# Redesigning a minibinder against RlpA

The target is the bacterial probable endolytic peptidoglycan transglycosylase RlpA.

Target sequence: MRFFVLALVVGLTGCRTTRGSGDGLGEGLASFYGKELHGRPTASGEPFDKEAFTAAHRTLPFGACVLVTVLASGATVEVRVNDRGPFVAGRIIDVSEAAARTLGFIDAGVARVRLRRCD

Starting binder sequence: DEEARRARDEVFGMMRQLFALVARKGNPELLRRAEEAERRFEELVRNAGDPERYRRFYRRLLRLYERIARQ

The two are predicted to dock like this:
Amino acid sequence: MRFFVLALVVGLTGCRTTRGSGDGLGEGLASFYGKELHGRPTASGEPFDKEAFTAAHRTLPFGACVLVTVLASGATVEVRVNDRGPFVAGRIIDVSEAAARTLGFIDAGVARVRLRRCD
Amino acid sequence: DEEARRARDEVFGMMRQLFALVARKGNPELLRRAEEAERRFEELVRNAGDPERYRRFYRRLLRLYERIARQ
């Protein structure tokens, strides 16, 4: 995708705060698992539960806690990584249906988000 | 070992895309095909598949995905 093709310099737009820049996991698109995936295997071996607050990430260890913040609204949720992917350019996380509902982007299907490790 | 894990993880991602596509089509026959692919993948994982086996499986899934997407 060509969104923000300009490689954002470390210290991303809007993330160029004078503090806290070293623990970011980046910004990009989030989508969510459809209900049709409920009960299907994940890469961690844990079945996907559409009501659990979980996510897929390309490289974070299973069990990692991630804060997902929707850039437009500031809505934030914690998710636990239990799966791998997405492997689509520009998409950096897929969250459970429950997480997407809490974040408020079910109807849109995608949202721009910022990721951080939980403390 | 890590190479095999990465290749396996990509198959998990492709499986998710396949199930999402099949759900959009709404055809029970396509769902059964996706479930068969899932069972074969689970067998590959149980048998400690190597990177080449995972990549071959990925390519088969991608071909299936593309055929379904054209329907």

All structures and outcomes described here are model predictions, and none was measured experimentally.

## Design 1: p.Phe12Val and p.Ala20Arg

Both changes fell in the binder's first helix, where Phe12 lay across target Pro41, Thr42 and Ala43, and Ala20 grazed target Glu36. The pair was predicted to impair binding severely compared with the starting sequence. No reliable pose emerged. A short, branched valine may have covered the patch poorly, or arginine may have needed too much room.

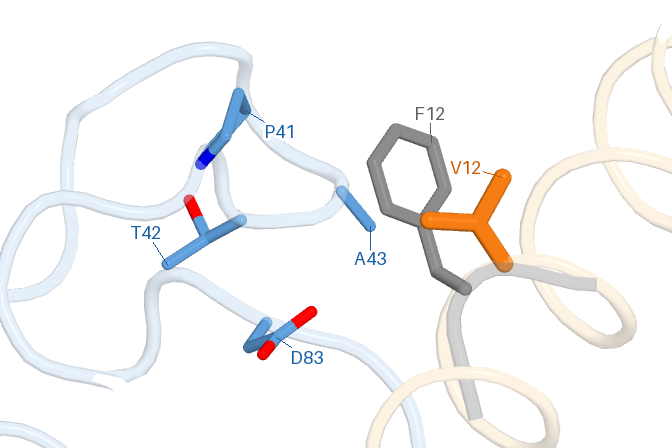
The p.Phe12Val change, with the old side chain gray, the new one orange, and target Pro41, Thr42, Ala43 and Asp83 blue. Throughout, dashed lines are the polar contacts of just the one model drawn; a bond that most other predictions lack is treated as absent in the text.

## Design 2: p.Asp9Tyr and p.Phe12Leu

Here binder Phe12 was replaced along with Asp9, which formed a salt bridge to target Arg84. In our computational screen, the changes were predicted to weaken binding greatly. The binder could not be placed with confidence. Branched aliphatic residues may suit position 12 badly, although neither leucine nor valine was tested alone.

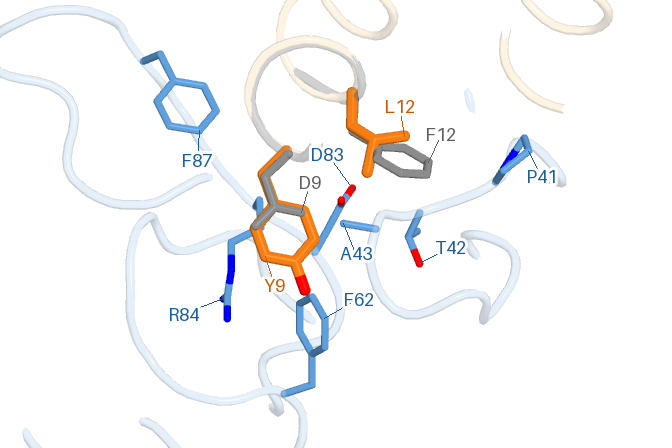
The p.Asp9Tyr and p.Phe12Leu changes, overlaid on the parent pose near target Pro41, Ala43 and Arg84.

## Design 3: p.Arg8Lys and p.Ala23Val

Binder Arg8 hydrogen-bonded to the backbone of target Ala43, while Ala23, farther along the helix, touched target Glu36. Against the parent sequence, still the starting one, the predicted outcome was a large loss. There was no dependable structure to explain it, though valine's low helix propensity may have contributed.

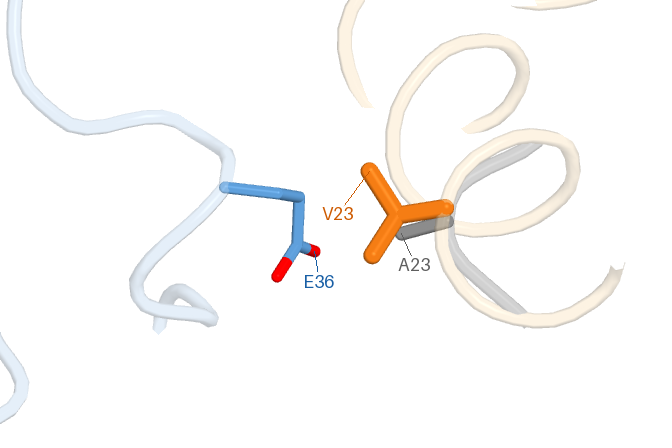
The p.Ala23Val change, overlaid on the parent pose beside target Glu36.

## Design 4: p.Glu29Ala and p.Tyr58Phe

Neither Glu29, in the binder's second helix, nor Tyr58, in its third, made a consistent contact with RlpA. Replacing them was predicted to improve binding greatly, and this design became the parent sequence.

Phe58 now rested against target Phe87, as did binder Met14. The first helix also traded contacts: Asp9 left target Arg84 for Ala43 and Phe62, and binder Arg8 lost its hydrogen bond. Removing the tyrosine hydroxyl plausibly made a more hydrophobic seat for the target's ring, but alanine may also have stabilized the second helix.

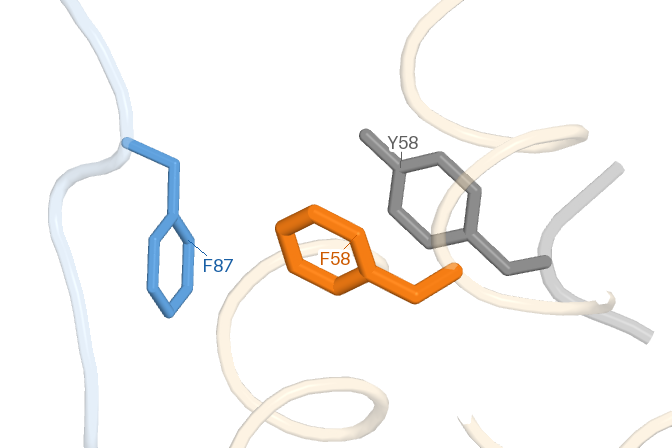
The p.Tyr58Phe change beside target Phe87.

## Design 5: p.Gln17Leu and p.Ala23Asp

Binder Gln17 lay against target Phe87 and hydrogen-bonded to its backbone, and Ala23 still met target Glu36. These changes were predicted to weaken binding sharply, and no convincing complex formed. Leucine's side chain cannot make that hydrogen bond, and aspartate would bring a negative charge toward the target's glutamate, so either could have been responsible.

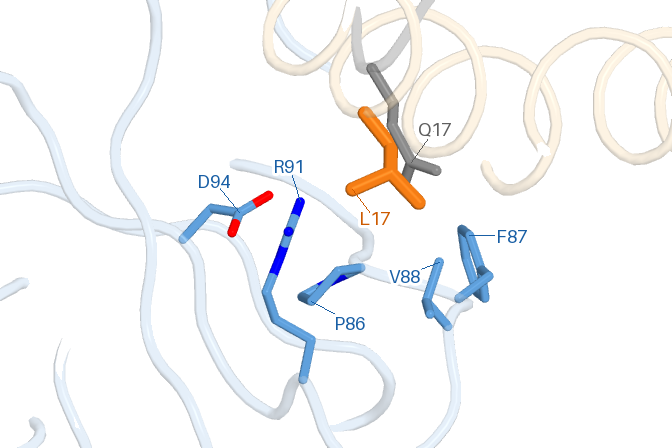
The p.Gln17Leu change near target Pro86, Phe87, Arg91 and Asp94.

## Design 6: p.Arg16Glu and p.Glu38Asp

Binder Arg16 ran along target Tyr33 and Leu37 and paired with Asp83. From the second helix, Glu38 formed a salt bridge to target Arg40. The computed outcome was a heavy loss relative to the parent sequence, with no trustworthy pose. Glu16 would likely repel target Asp83, while the shorter Asp38 might not reach its partner.

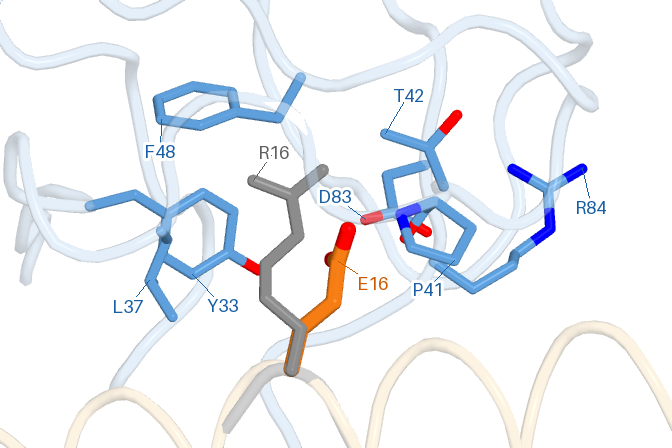
The p.Arg16Glu change, overlaid on the parent pose near target Tyr33, Leu37 and Asp83.

## Design 7: p.Glu10Asn and p.Ala23Tyr

In the binder's first helix, Glu10 leaned on target Phe87 and Ala23 on target Glu36. The changes were predicted to improve binding, and both were carried forward. Asn10 kept the Phe87 contact, while Tyr23 reached target Leu37 as well as Glu36. Extra nonpolar burial by the ring is an attractive explanation, but its contribution was not separated from the asparagine's.

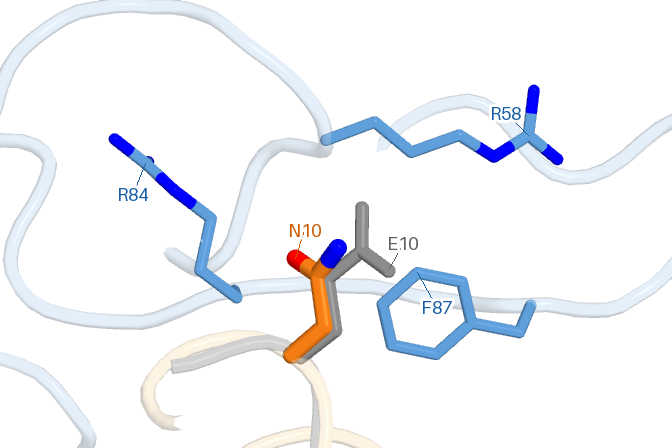
The p.Glu10Asn change near target Arg58, Arg84 and Phe87.

## Design 8: p.Phe12Gln and p.Arg16Met

Binder Phe12 still covered target Pro41 through Ala43. Arg16 now touched target Tyr33, formed salt bridges with Asp83 and Asp94, and hydrogen-bonded to the Arg84 backbone. The screen predicted stronger binding for the pair, which gave the new parent sequence.

Gln12 retained the phenylalanine's contacts, so a ring was not essential there. Met16 settled against target Tyr33, Leu37 and Arg40, and binder Ala20 gained a contact with Leu37. A flexible, nonpolar side chain may suit this surface better than arginine, whose salt bridges must repay the cost of shedding water. Neither change was tested alone.

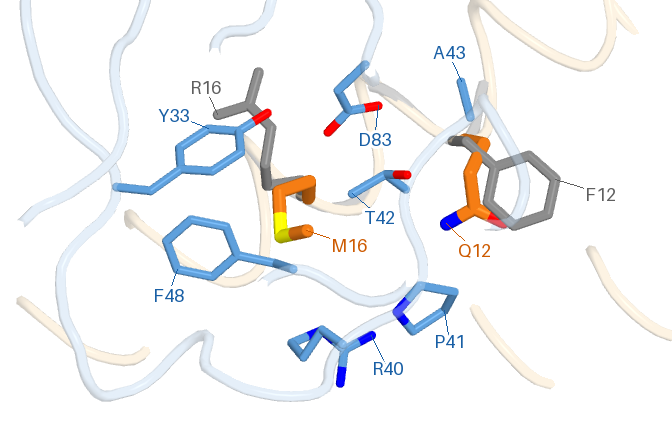
The p.Arg16Met and p.Phe12Gln changes near target Tyr33, Arg40, Pro41, Thr42 and Ala43.

## Design 9: p.Gly13Ser and p.Gln17Arg

Binder Gly13 skimmed target Ala43, Asp83, Arg84 and Phe87, one helical turn from binder Gln17 and its bond to the Phe87 backbone. Compared with the parent sequence, the predicted result was a large loss, and the binder's position became uncertain. There may be no room for a side chain at position 13, or Arg17 may have been repelled by target Arg91.

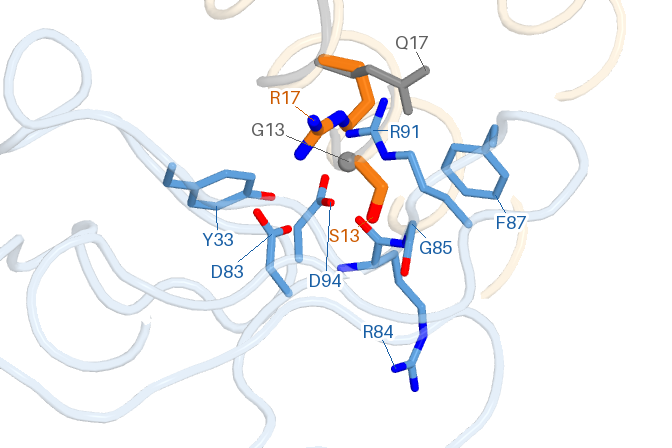
The p.Gln17Arg and p.Gly13Ser changes, overlaid on the parent pose near target Asp83, Arg84, Phe87 and Arg91.

## Design 10: p.Asp9Glu and p.Phe19Tyr

Binder Asp9 sat against target Ala43 and Phe62, and Phe19 against target Arg40. These conservative changes made little difference to predicted binding and were not kept. Both new residues held the same partners. Binder Gln17 shifted its hydrogen bonding to target Tyr33 and Arg91, while Ala20 lost target Leu37, so gains and losses may have cancelled.

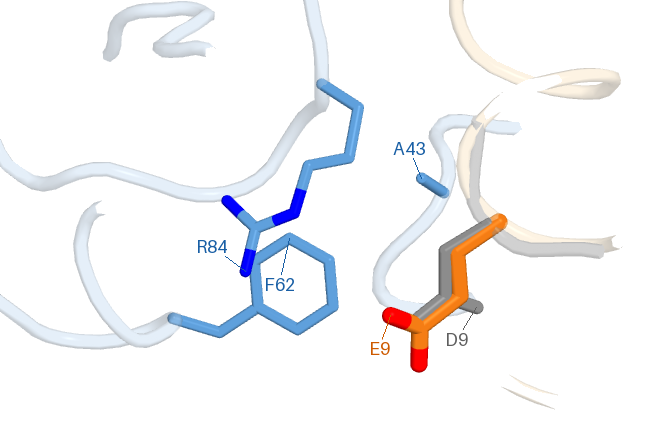
The p.Asp9Glu change near target Ala43, Phe62 and Arg84.

## Design 11: p.Asn47Gln and p.Leu62Met

Asn47, in the binder's second helix, had no lasting target contact, and Leu62, in the third, only brushed target Phe87. Binding was predicted to be essentially unchanged, so the parent sequence stood. Gln47 stayed out of the interface. Met62 engaged Phe87 more fully, but perhaps that ring was already adequately covered.

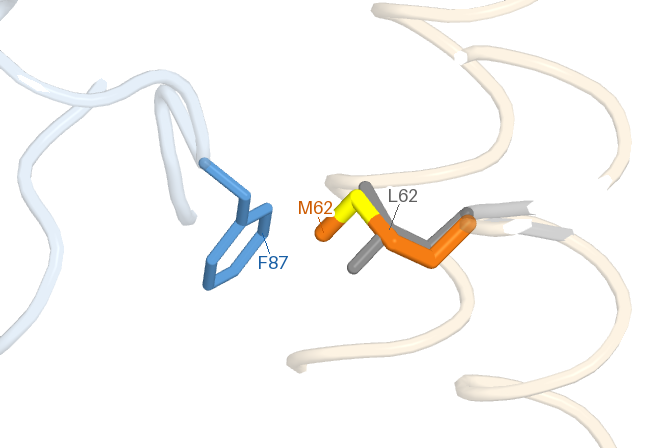
The p.Leu62Met change beside target Phe87.

## Design 12: p.Asn10Asp and p.Pro51Ala

Binder Asn10 touched target Phe87, whereas Pro51, in the third helix, had no regular partner on RlpA. The computed outcome was a wash, and neither change was retained. Asp10 preserved the contact and Ala51 added none, suggesting that position 10 did not need to be neutral.

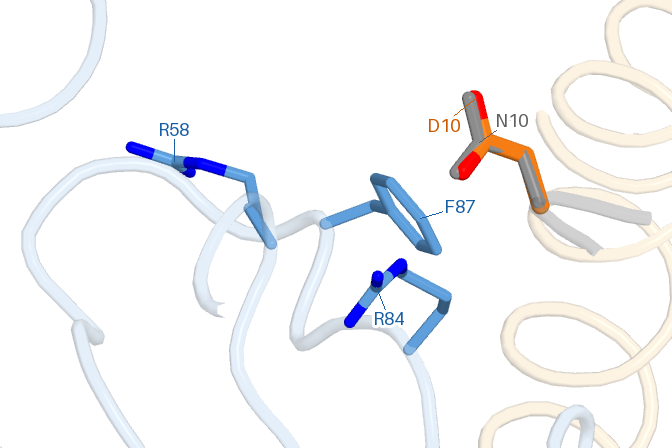
The p.Asn10Asp change near target Arg58, Arg84 and Phe87.

## Design 13: p.Met14Leu and p.Gln17Glu

Both binder residues engaged target Phe87, Met14 through packing and Gln17 through the backbone hydrogen bond. Replacing them left modelled binding about the same, and the parent sequence remained. Leu14 kept the hydrophobic contact. Glu17 touched target Pro86 and formed a salt bridge with Arg91, but it also approached target Asp94, whose repulsion may have offset the benefit.

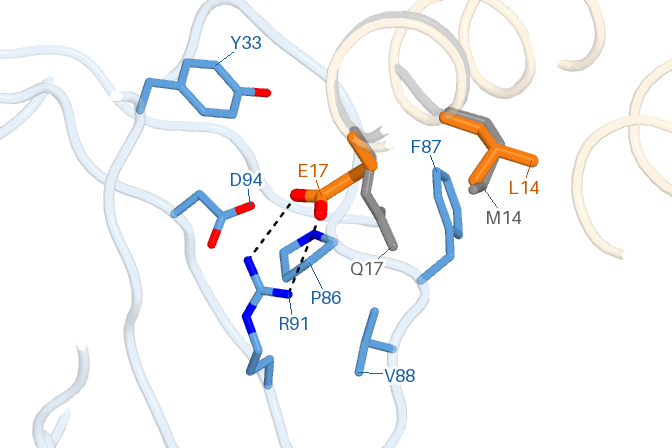
The p.Gln17Glu and p.Met14Leu changes near target Pro86, Phe87, Arg91 and Asp94.

## Design 14: p.Asp9Tyr and p.Tyr23Phe

Binder Asp9 contacted target Ala43 and Phe62, and Tyr23 spanned target Glu36 and Leu37. The screen predicted no real change in binding, and the pair was set aside. Both positions kept their partners, suggesting that the ring at 23 mattered more than its hydroxyl. Tolerance of Tyr9 also cast suspicion on Leu12 in design 2, although that background differed.

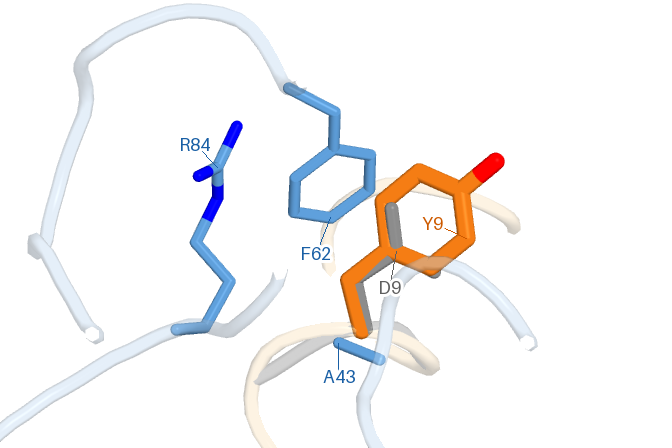
The p.Asp9Tyr change near target Ala43, Phe62 and Arg84.

## Design 15: p.Asp9Gly and p.Gln12Arg

Binder Asp9 and Gln12 shared target Ala43, with the former also reaching Phe62 and the latter Pro41 and Thr42. Against the parent sequence, the modelled outcome was a loss. Gly9 made only glancing contacts, and Arg12 missed target Pro41. Elsewhere, Asn10 and Gln17 let go of target Phe87, the glutamine finding other partners. Thinner packing and a helix loosened by glycine are both plausible causes.

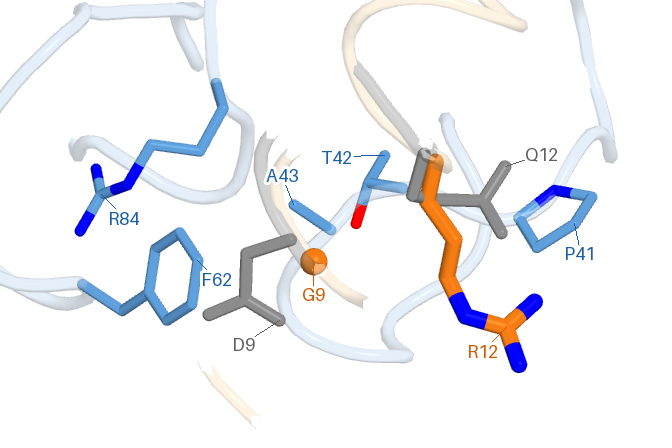
The p.Gln12Arg and p.Asp9Gly changes near target Pro41, Thr42, Ala43 and Phe62.

## Design 16: p.Met16Tyr and p.Phe19Glu

Binder Met16 nestled among target Tyr33, Leu37 and Arg40, with binder Phe19 also covering Arg40. These changes were predicted to impair binding severely, and no credible pose was found. A rigid, hydroxyl-bearing ring may have fitted the methionine's site poorly, compounding the loss of aromatic packing at 19.

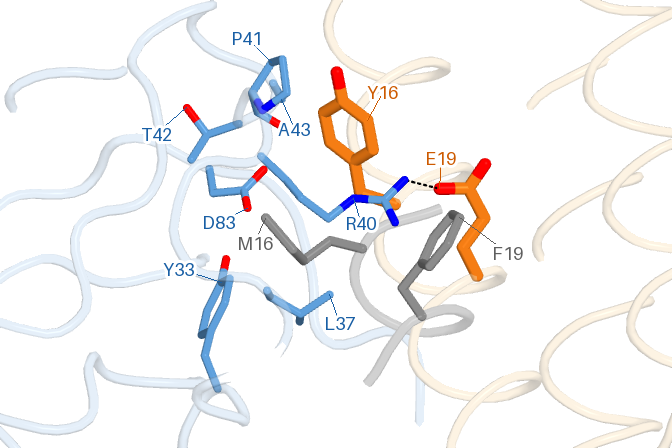
The p.Met16Tyr and p.Phe19Glu changes near target Tyr33, Leu37 and Arg40.

## Design 17: p.Met16Phe and p.Tyr23Ser

Binder Met16 and Tyr23 both bordered target Leu37, with the tyrosine also covering Glu36. The replacements were predicted to weaken binding. Phe16 kept the methionine's partners and added target Phe48, whereas Ser23 reached only Glu36. Losing the ring at 23 may have outweighed the new contact, though Phe16 could have carried its own steric cost.

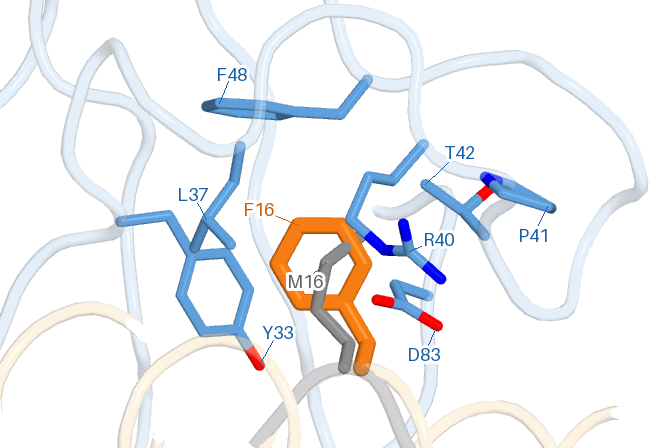
The p.Met16Phe change near target Tyr33, Leu37, Arg40 and Phe48.

## Design 18: p.Gln17Leu and p.Glu38Tyr

Binder Gln17 bonded to the backbone of target Phe87, and Glu38 paired with target Arg40. The predicted outcome was a large loss against the parent sequence, with no well-defined complex. Leucine cannot supply the hydrogen bond, nor tyrosine the salt bridge, and either omission might explain the result.

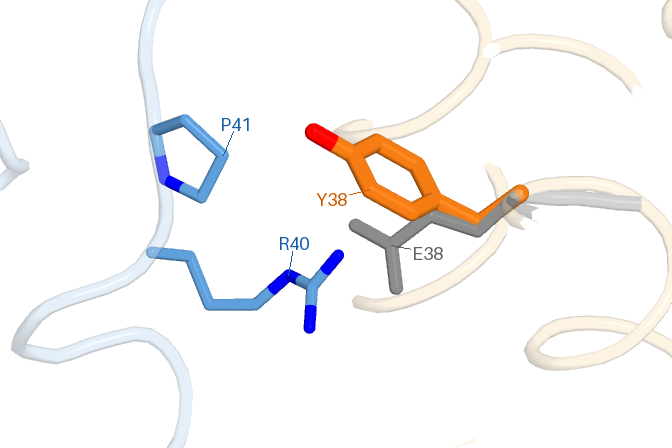
The p.Glu38Tyr change, overlaid on the parent pose near target Arg40 and Pro41.

## Design 19: p.Asp9Glu and p.Phe19Glu

Binder Asp9 rested on target Ala43 and Phe62, and Phe19 on target Arg40. The pair was predicted to impair binding. Glu9 kept its contacts and Glu19 formed a salt bridge with Arg40, while binder Ala20 lost target Leu37. Since Glu9 was tolerated in design 10, Glu19 was the likelier cause. With Arg40 already paired to binder Glu38, a ring may have offered more than another charge.

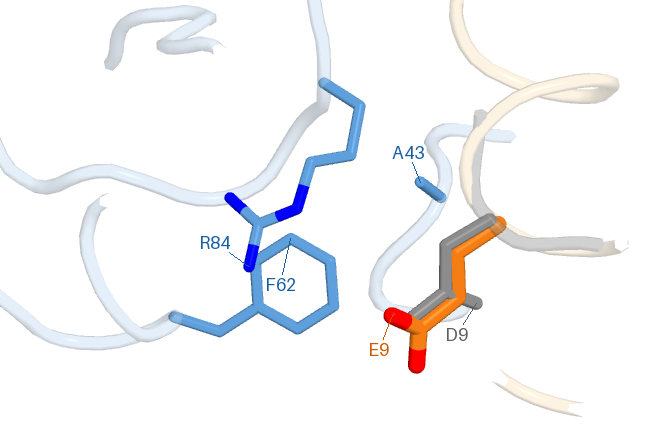
The p.Asp9Glu change beside target Ala43, Phe62 and Arg84.

## What RlpA wants from a binder

Design 8 was the best overall, with a confidently modelled interface and far better predicted binding than the start. It carried p.Glu10Asn, p.Phe12Gln, p.Arg16Met, p.Ala23Tyr, p.Glu29Ala and p.Tyr58Phe.

Final binder sequence: DEEARRARDNVQGMMMQLFALVYRKGNPALLRRAEEAERRFEELVRNAGDPERYRRFFRRLLRLYERIARQ

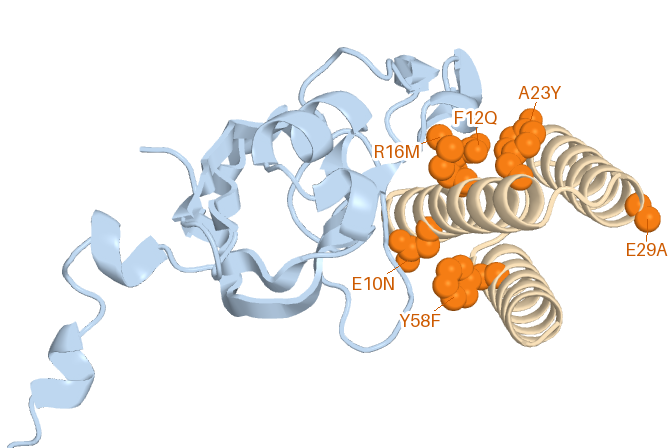
The final complex, with the target pale blue, the binder pale orange, and side chains that differ from the start as orange spheres.

The predictions favored a first helix that carried most of the interface. Along the target's stretch from Tyr33 to Ala43, they favored glutamine at binder position 12, methionine at 16 and aromatic rings at 19 and 23, with Glu38 reaching from the second helix to target Arg40. Around target Phe87, they favored phenylalanine at 58, methionine or leucine at 14, and glutamine or glutamate at 17, while binder Tyr65 covered target Val88. Positions 9 and 10 were more permissive.

The predictions disfavored designs with glycine at 9, branched aliphatic residues or arginine at 12, glutamate or a ring at 16, leucine or arginine at 17, glutamate at 19, or valine, aspartate or serine at 23. Enlarging binder Gly13 or Ala20, or replacing Glu38, also accompanied large predicted losses. Because every design changed two residues, these individual preferences remain inferences.